Researcher: The target is the bacterial ribosomal silencing factor RsfS: MLSAARIAAEAALAKKAEDVVILDVRGLTSYADYFVLATGTSDRQVMAIADSIQEEMRKAGHRELGIEGYELGEWVLLDFGDVVAHVFDEETRRLYDIEGLWAEAPRISME

The starting antibody Fv, numbered sequentially along each chain, is: VH: QVQLVQSGAEVKKPGASVKVSCKASGYTSFLPLFHWVRQAPGQGLEYMGWINSNNGDTNYAQKFQGRVTMTRDTSISTVYMEVRRLRSDDTAVYYCATLGPISHVWGQGTLVTVSS VL: DIVMTQSPSSLSASVGDRVTITCRASQNISIRLHWYQHEPGKAPKLLIYAASNLAGGVTSRFSGSGSGTDFTLTISTLQPEDFATYYCLQSYSQLYTFGGGTKVDIK

This is the structural model for those sequences.
């Protein structure tokens, strides 16, 4: 599933997402193997990043189980089962501090 | 998905304090902000503030600054809201809620009655 | 604080009526305005989020419109279960605020 997480992260980068991070949460939670975090600078860019992730994951055969928060463009959660993507605007990412919650999770480099 | 279950009704005397609990289940790892809202008899909904359960940060509406304290216990997925120096006009139903971009879930409410 | 001015404060209507409730924000809040239905003794129920999006499981008799400072909730054909109090909620600032509420009573 690391390859799926990298597909999601690269799809975010293709839409100029900032602060793209892959967190390895295996052994830390039962919800997923990897979290992918990305930041858009506007609600429209957040939505565009989310659209890109959905399309590229679908092309790669990774079925979407759910999507939440799309309409506000503040925080979009994309659930693919073993990979969960979070697309934020900058203010919301700082406010919710998901990375702080998972500070012990290894970060996987995108280079 | 997310469910919020609050502690039971309480009766208190003026000058006492009350601490209401709100236990979360479901995708609680992604829902760090817990909001508190109250409704006194015959009144509208009144926003009290929030606590971030991940880091313990709080933000209180000005009316409640100095009398309200929100805390958390992450080991049991529970947040607390305490009102000190209770007055009769603090009689209300108190709700916890997740009012974030990805969730709008409410607890069942906790009636707090302040009477002598 | 962002003040939400809701009108009317109450209204009487009959089953089948079209009901319109308005909410005005003291500053531009974009589309970060939500509508709730509330009966005392029950948890508030989300009807409309982000000004115009129908919440899951909510009947299409409810609709919302507006952006910026002026917002409207419409009930197209009032039903017996719609007699309740309605609130707008802004989520633009870190501290949210409710409108004063609109009680919809049976005529």
């Amino acid at each position: 599933m690391l390859s799926a997480a990298r597909i999601a992260a690269e799809a975010a980068l293709a839409k100029k997402a900032e602060d793209v991070v892959i967190l390895d949460v295996r052994g830390l939670t039962s919800y997923a193997d990897y979290f992918v975090l990305a930041t858009g600078t506007s609600d429209r860019q957040v939505m565009a990043i989310a659209d890109s992730i959905q399309e590229e994951m679908r092309k790669a055969g990774h079925r979407e189980l759910g999507i939440e928060g799309y309409e506000l463009g503040e925080w979009v959660l994309l659930d693919f089962g073993d990979v969960v993507a979070h697309v934020f605007d900058e203010e919301t990412r700082r406010l919710y501090d998901i990375e702080g919650l998972w500070a012990e999770a290894p970060r996987i480099s995108m280079e | 998905q997310v469910q919020l279950v609050q502690s039971g009704a309480e009766v208190k005397k003026p000058g006492a304090s009350v601490k209401v609990s709100c236990k979360a289940s479901g995708y609680t790892s992604f829902l760090p902000l817990f909001h508190w809202v109250r409704q006194a008899p015959g009144q509208g909904l009144e926003y009290m503030g929030w606590i971030n359960s991940n880091n313990g940060d709080t933000n209180y509406a000005q009316k409640f600054q100095g009398r309200v304290t929100m805390t958390r216990d992450t080991s049991i997925s529970t947040v607390y809201m305490e009102v000190r120096r209770l007055r009769s006009d603090d009689t209300a139903v108190y709700y916890c809620a997740t009012l974030g971009p990805i969730s709008h879930v409410w607890g069942q409410g906790t009636l707090v009655t302040v009477s002598s | 604080d962002i003040v939400m001015t809701q009108s009317p404060s109450s209204l009487s209507a009959s089953v089948g009526d079209r009901v319109t409730i308005t909410c005005r924000a003291s500053q531009n809040i974009s589309i970060r305005l939500h509508w709730y239905q509330h009966e005392p003794g029950k948890a508030p129920k989300l009807l409309i989020y982000a000004a115009s999006n129908l919440a899951g499981g909510v009947t299409s008799r409810f609709s919302g419109s507006g952006s910026g400072t002026d917002f409207t909730l419409t009930i197209s054909t009032l039903q017996p279960e719609d007699f309740a109090t309605y609130y707008c909620l802004q989520s633009y600032s870190q501290l949210y605020t409710f409108g004063g509420g609109t009680k919809v009573d049976i005529k």

Modeller: All structures and binding effects here are computed rather than measured, and they could be mistaken.

Researcher: In what direction, if any, would heavy F30T move binding?

Modeller: Downward, by prediction. This replacement trades a large aromatic ring in CDR-H1 for a small polar side chain. Neither version has a reliable placement on the target, so contacts can't explain the drop. The starting design remains the baseline.

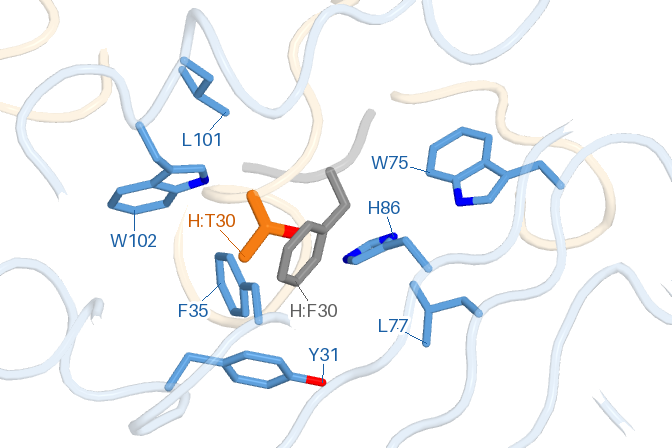
Heavy F30T near target Y31, F35, W75 and L77, with the old side chain gray, the new one orange and target residues blue. Only one of the repeated predictions is pictured each time, with dashes for its possible hydrogen bonds; the text counts only contacts that most of the models share.

Researcher: Is the light R32K mutant an improvement or a regression?

Modeller: A predicted improvement, and it becomes the baseline. The model now settles on a binding position, with the CDR-L1 lysine lying against target E74 in a salt bridge. A positive charge suits that acidic loop residue, though arginine is positive too, so charge alone doesn't explain the preference.

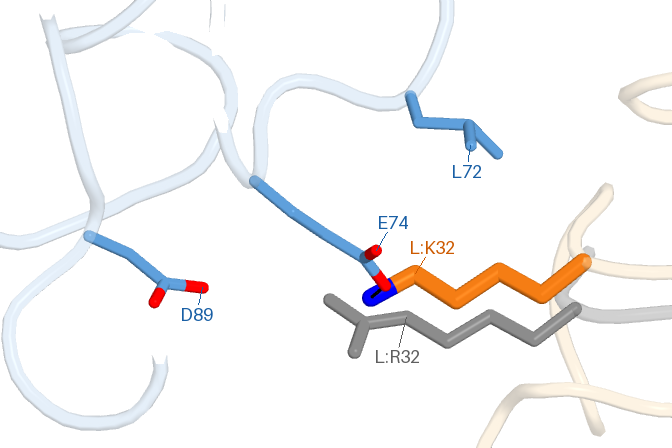
Light R32K with target L72, E74 and D89.

Researcher: Would heavy P32L+G100S be a gain or a loss?

Modeller: A computed gain, and both replacements carry forward. In CDR-H1, proline met only target Y96, while leucine also reaches I98 and L101, a nonpolar helical patch suited to its side chain. In CDR-H3, serine rests against target Y96, which glycine only grazed. Either or both could be responsible.

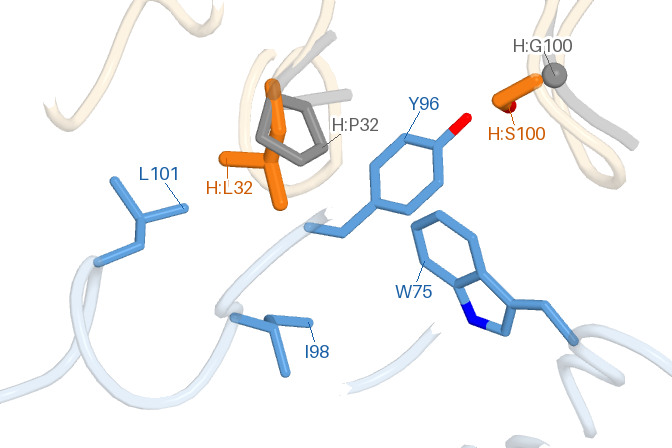
Heavy P32L+G100S with target W75, Y96, I98 and L101.

Researcher: Does heavy F30T improve affinity on this baseline?

Modeller: No, predicted affinity is about steady, so the baseline stands. Phenylalanine lies among target Y31, F35, W75, L77, H86 and I98, whereas threonine meets just L101. Giving up so much contact at no evident cost suggests the ring isn't essential.

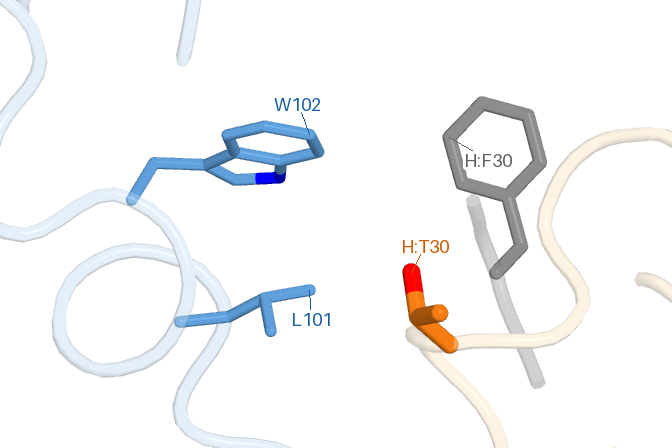
Heavy F30T with target L101 and W102, the old binder overlaid on the new pose.

Researcher: Is heavy N55W+S100K+I102K harmful or helpful to the complex?

Modeller: Very harmful in the model, and we keep none of it. Heavy N55 in CDR-H2 brushed target D97. In CDR-H3, S100 lay against target Y96, and I102 against the strand residues E68, W75 and L77. The mutant has no dependable pose. Two lysines may be hard to bury on this largely nonpolar surface, or tryptophan may crowd it, but the effects can't be separated.

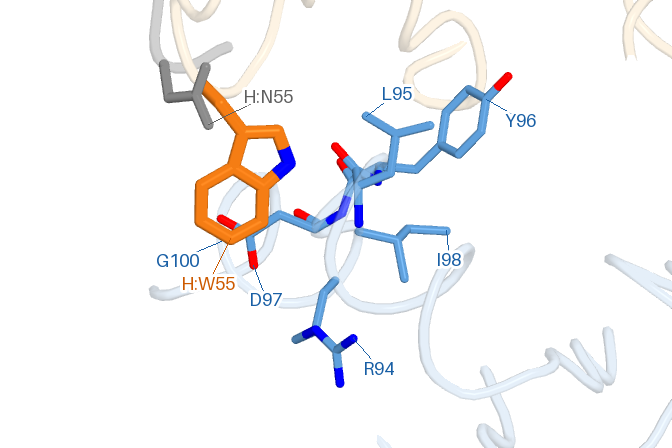
Heavy N55W with target R94, L95, Y96 and D97, the mutant overlaid on the earlier design's pose.

Researcher: Which way, if at all, would heavy N52L move binding?

Modeller: Sharply downward, as predicted, so asparagine stays. In CDR-H2 it hydrogen-bonds to the backbone of target L95. Leucine is similar in size but its side chain can't make that bond, and the model no longer places the binder with confidence. I infer that this spot wants a polar partner.

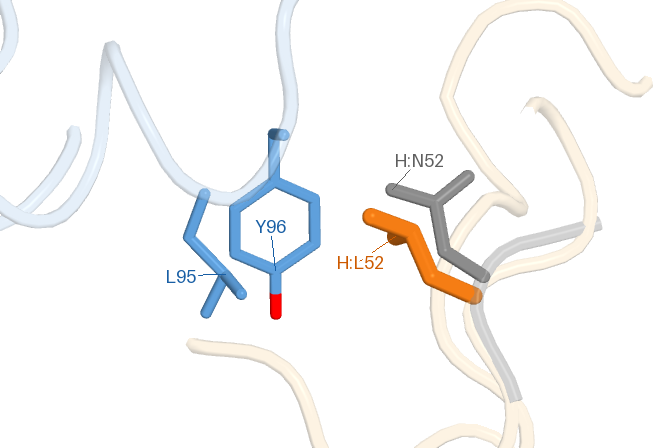
Heavy N52L with target L95 and Y96.

Researcher: Is heavy N54V an improvement or a regression over the baseline?

Modeller: A large predicted regression, and it is dropped. Both asparagine and valine sit against target L101, so the contacts don't explain it. Asparagine adopts turn conformations that beta-branched valine resists, which might matter in CDR-H2.

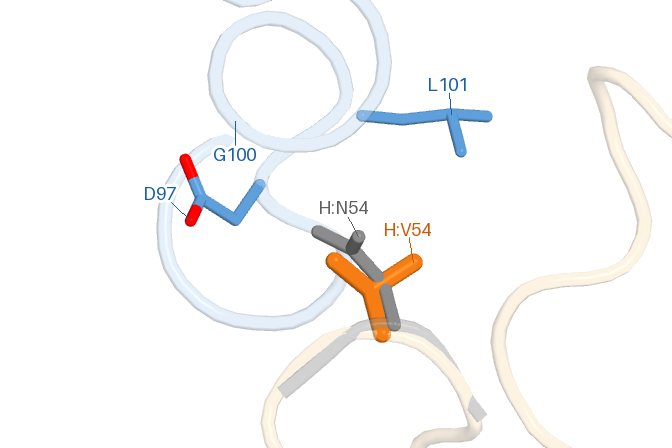
Heavy N54V with target D97, G100 and L101.

Researcher: Would heavy F30T+F34I with light A55E be a gain or a loss?

Modeller: A modelled gain, and all three enter the baseline. Threonine gives up the ring's broad contacts and only skims target L77, while the backbones of heavy G26 and Y27 gain hydrogen bonds to target Y31. Heavy 34 in CDR-H1 and light 55 in CDR-L2 make no lasting target contact before or after. CDR-H1 may be settling differently, but no single replacement can take the credit.

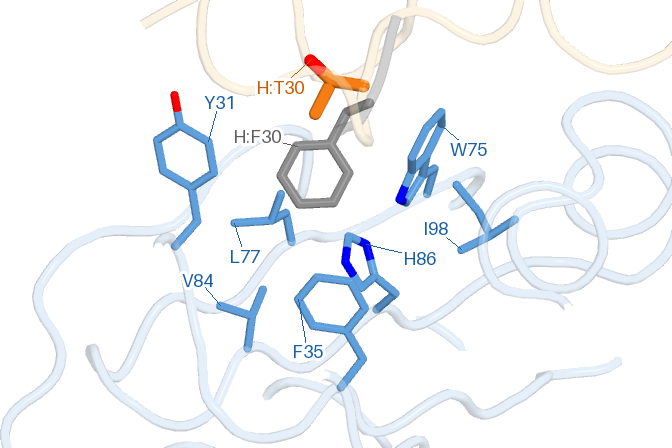
Heavy F30T with target Y31, F35, W75 and L77.

Researcher: Could you tell me whether heavy L33V improves affinity?

Modeller: No, predicted affinity drops steeply, so leucine stays. From CDR-H1 it spans target L95 and Y96, while valine reaches only Y96. Both are hydrophobic, so the shorter reach or the branching next to the backbone is the likely problem.

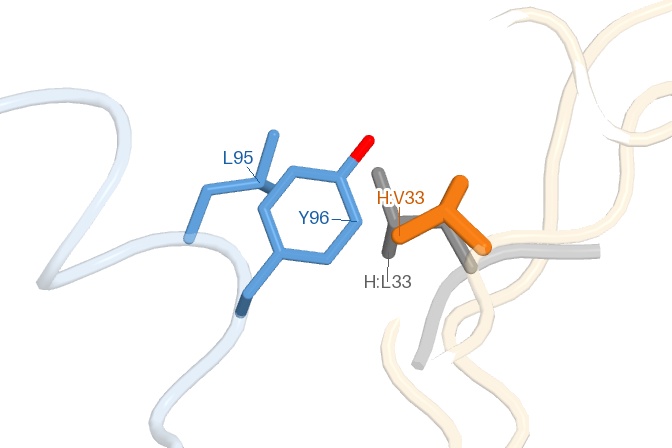
Heavy L33V with target L95 and Y96.

Researcher: Is light N53S harmful or helpful?

Modeller: Neither; it is roughly neutral in the prediction, and the baseline is unchanged. Asparagine and serine both lie against target E71 from CDR-L2. Either small polar side chain seems adequate beside that glutamate.

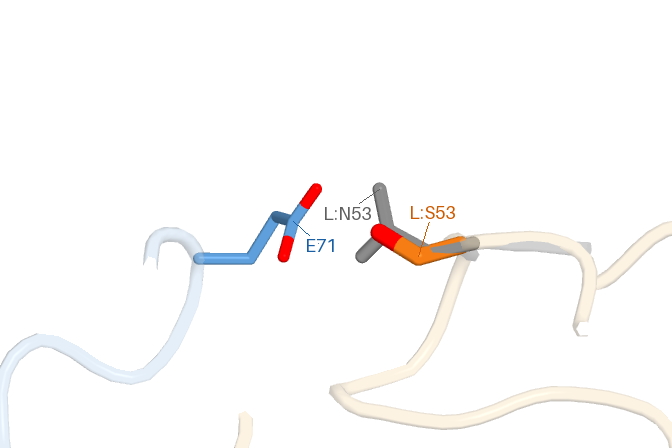
Light N53S with target E71.

Researcher: On the present baseline, where would heavy N54V move binding?

Modeller: Far downward again, by prediction, so we keep asparagine. This time valine loses the contact with target L101, and CDR-H1 shifts. Heavy L31 picks up target I98 and L101, heavy L32 trades target Y96 for W75, and both backbone hydrogen bonds to target Y31 disappear. Asparagine may help hold the neighbouring loops in place.

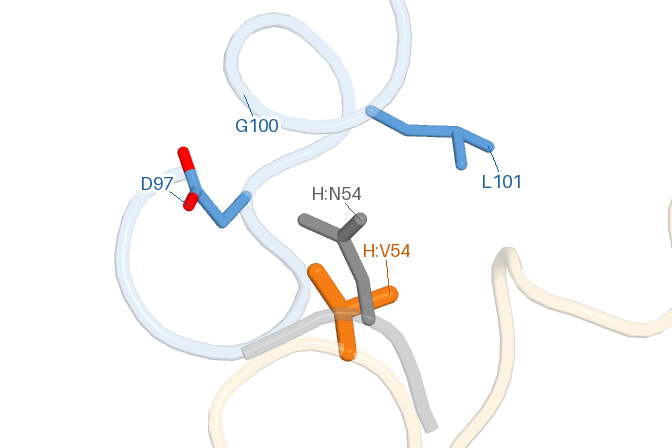
Heavy N54V with target D97, G100 and L101.

Researcher: Is heavy L32P with light K32R an improvement or a regression?

Modeller: A large computed regression, and neither is kept. Both restore starting residues. Proline retains target Y96 and I98 but misses L101, and heavy Y27 loses its hydrogen bond to target Y31. Arginine preserves the salt bridge with target E74, and light I31 gains target L72. The lost contacts point toward proline, but lysine beat arginine on its own earlier, so both may contribute.

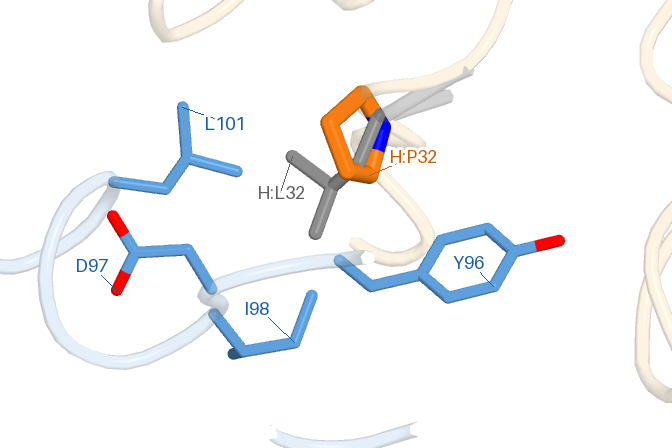
Heavy L32P with target Y96, D97, I98 and L101.

Researcher: Would heavy L33M with light Y96G be a gain or a loss?

Modeller: A large predicted loss, so the baseline holds. Methionine covers target L95 and Y96 as leucine did. Light Y96 in CDR-L3 only grazed target Y96, and glycine makes no stable contact. Heavy N54 even gains a hydrogen bond to the backbone of target L101. The contacts don't account for so large a drop; added flexibility from either replacement might.

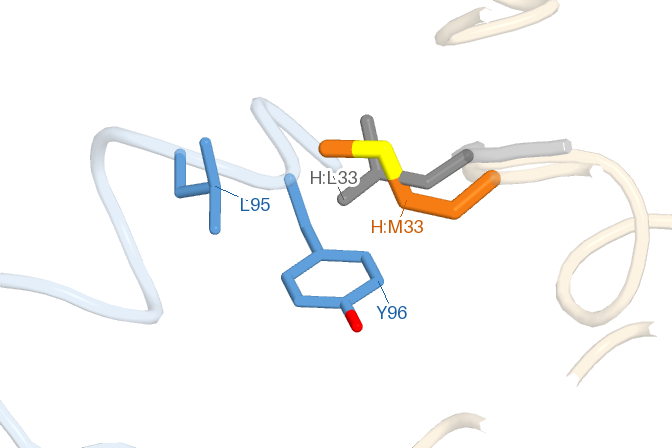
Heavy L33M with target L95 and Y96.

Researcher: Does heavy N52H improve affinity?

Modeller: Yes, predicted affinity improves, and this mutant becomes the baseline. Asparagine bonded to the backbone of target L95; histidine bonds to the backbone of target Y96 and also rests against that residue. This comes despite heavy G26 and Y27 losing their bonds to target Y31. Histidine seems to supply the polar group leucine lacked, plus a ring for packing.

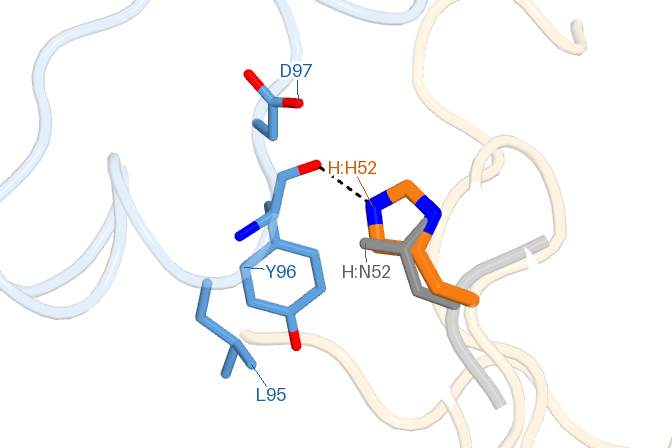
Heavy N52H with target L95, Y96 and D97.

Researcher: Is heavy L31V with light Y96K harmful or helpful?

Modeller: Helpful, the model says, and both carry forward. Heavy L31 in CDR-H1 brushed target L101, light Y96 brushed target Y96, and neither new side chain keeps a steady contact. Heavy P101, however, gains target E74. The benefit may be indirect, through loop positioning, and I can't assign it to either replacement.

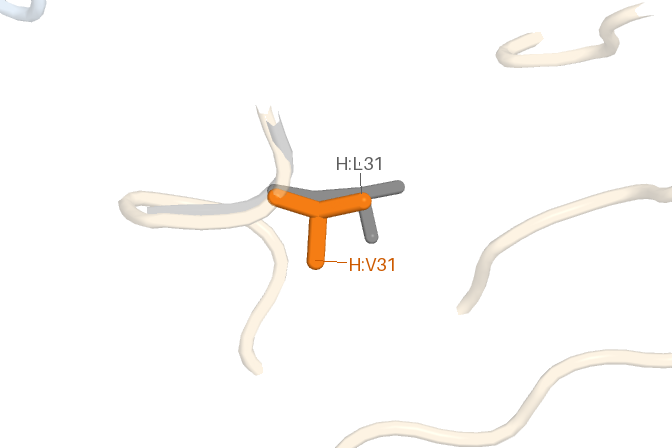
Heavy L31V, with no target residue near enough to be drawn.

Researcher: In what direction, if any, would heavy P101Y move binding?

Modeller: Steeply downward in the prediction, so proline stays. It nestles against target E74, W75 and Y96, whereas tyrosine meets only target L72. Heavy L32 gains target I98, but heavy S29 loses its packing against target F35 and W102 and its backbone hydrogen bond to W102. Compact, rigid proline probably both fits this spot and shapes CDR-H3.

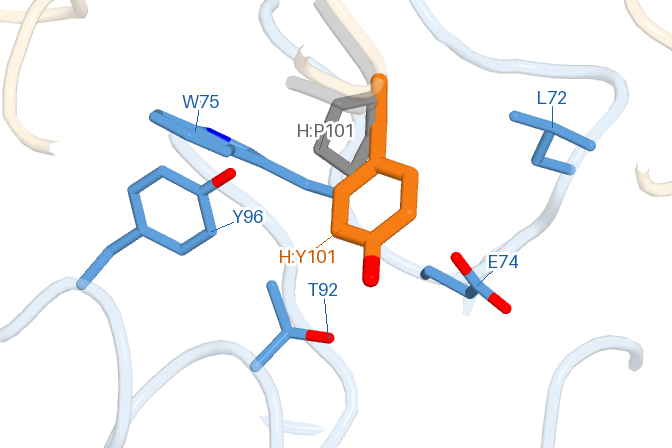
Heavy P101Y with target L72, E74, W75 and Y96.

Researcher: Is light Q94M an improvement or a regression?

Modeller: Neither; it is predicted to perform on par, and we keep glutamine. From CDR-L3, both side chains touch target L95, and methionine adds target E91. A nonpolar side chain beside a glutamate may simply offer little.

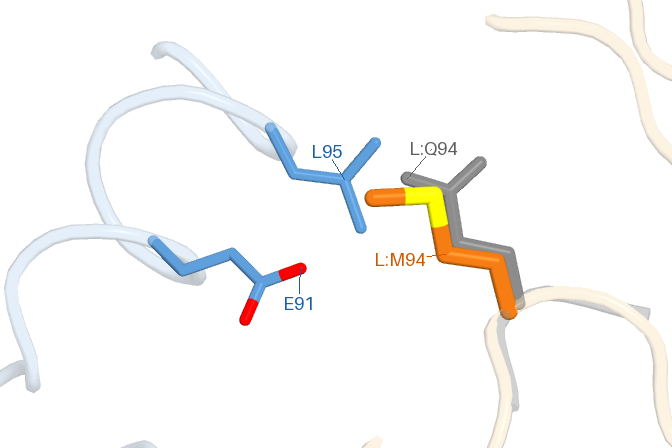
Light Q94M with target E91 and L95.

Researcher: Would heavy W50Y+S100T be a gain or a loss?

Modeller: A predicted loss, and neither is adopted. Tryptophan in CDR-H2 lies against target L95, which the smaller tyrosine hardly reaches. Threonine keeps serine's contact with target Y96, and heavy G26 regains its backbone bond to target Y31. Thinner coverage of L95 is a plausible cause, though threonine's extra methyl could also matter.

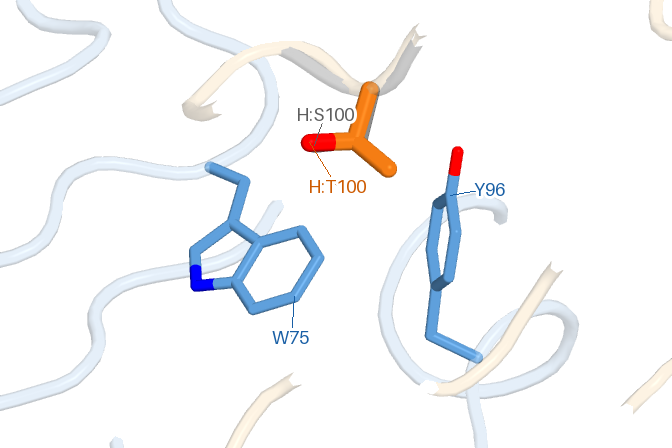
Heavy S100T with target W75 and Y96.

Researcher: Which design comes out best overall?

Modeller: The baseline reached with heavy L31V and light Y96K. It has a confidently modelled interface and is predicted to bind far better than the start. It carries heavy F30T+L31V+P32L+F34I+N52H+G100S and light R32K+A55E+Y96K.

Its sequence is: VH: QVQLVQSGAEVKKPGASVKVSCKASGYTSTVLLIHWVRQAPGQGLEYMGWIHSNNGDTNYAQKFQGRVTMTRDTSISTVYMEVRRLRSDDTAVYYCATLSPISHVWGQGTLVTVSS VL: DIVMTQSPSSLSASVGDRVTITCRASQNISIKLHWYQHEPGKAPKLLIYAASNLEGGVTSRFSGSGSGTDFTLTISTLQPEDFATYYCLQSYSQLKTFGGGTKVDIK

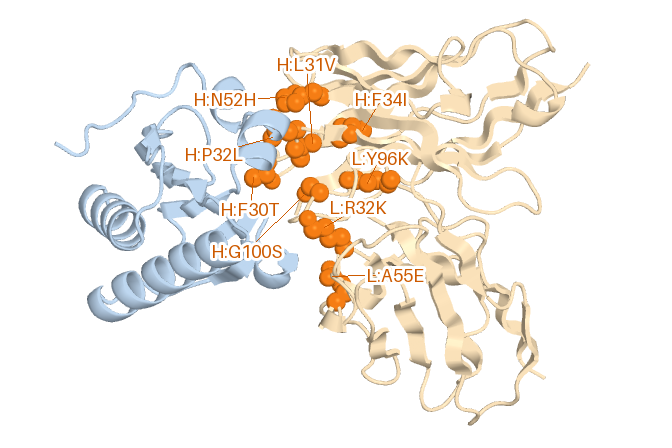
The final complex, with the target pale blue, the binder pale orange and side chains that differ from the start as orange spheres.

Researcher: What does this target want from a binder?

Modeller: The predictions favor close, mostly nonpolar coverage of the helical residues L95, Y96 and L101 on the target. Leucines at heavy 32 and 33 and tryptophan at heavy 50 supply it, with a small serine at heavy 100. Heavy P101 adds a compact ring against target E74, W75 and Y96, and hydrophobic heavy I102 covers target E68, W75 and L77.

They also favor polar side chains facing the target's backbone: histidine at heavy 52 bonds to target Y96, and asparagine at heavy 54 to target G100. Lysine at light 32 pairs with target E74. Around these, heavy Y27 meets target Y31, heavy S29 meets target F35 and W102, and light I31, Y49 and A50 gather around target L72. Light 53 and 94 each tolerate the one alternative tried, and heavy 30 needs no aromatic ring.

The predictions argue against leucine at heavy 52, valine at heavy 33 or 54, and tyrosine at heavy 101. Lysines at heavy 100 and 102 and proline at heavy 32 are suspect too, though they fare badly only in combinations. Extra contacts alone are a poor guide; the model favors side chains whose shape and polarity suit the spot they face.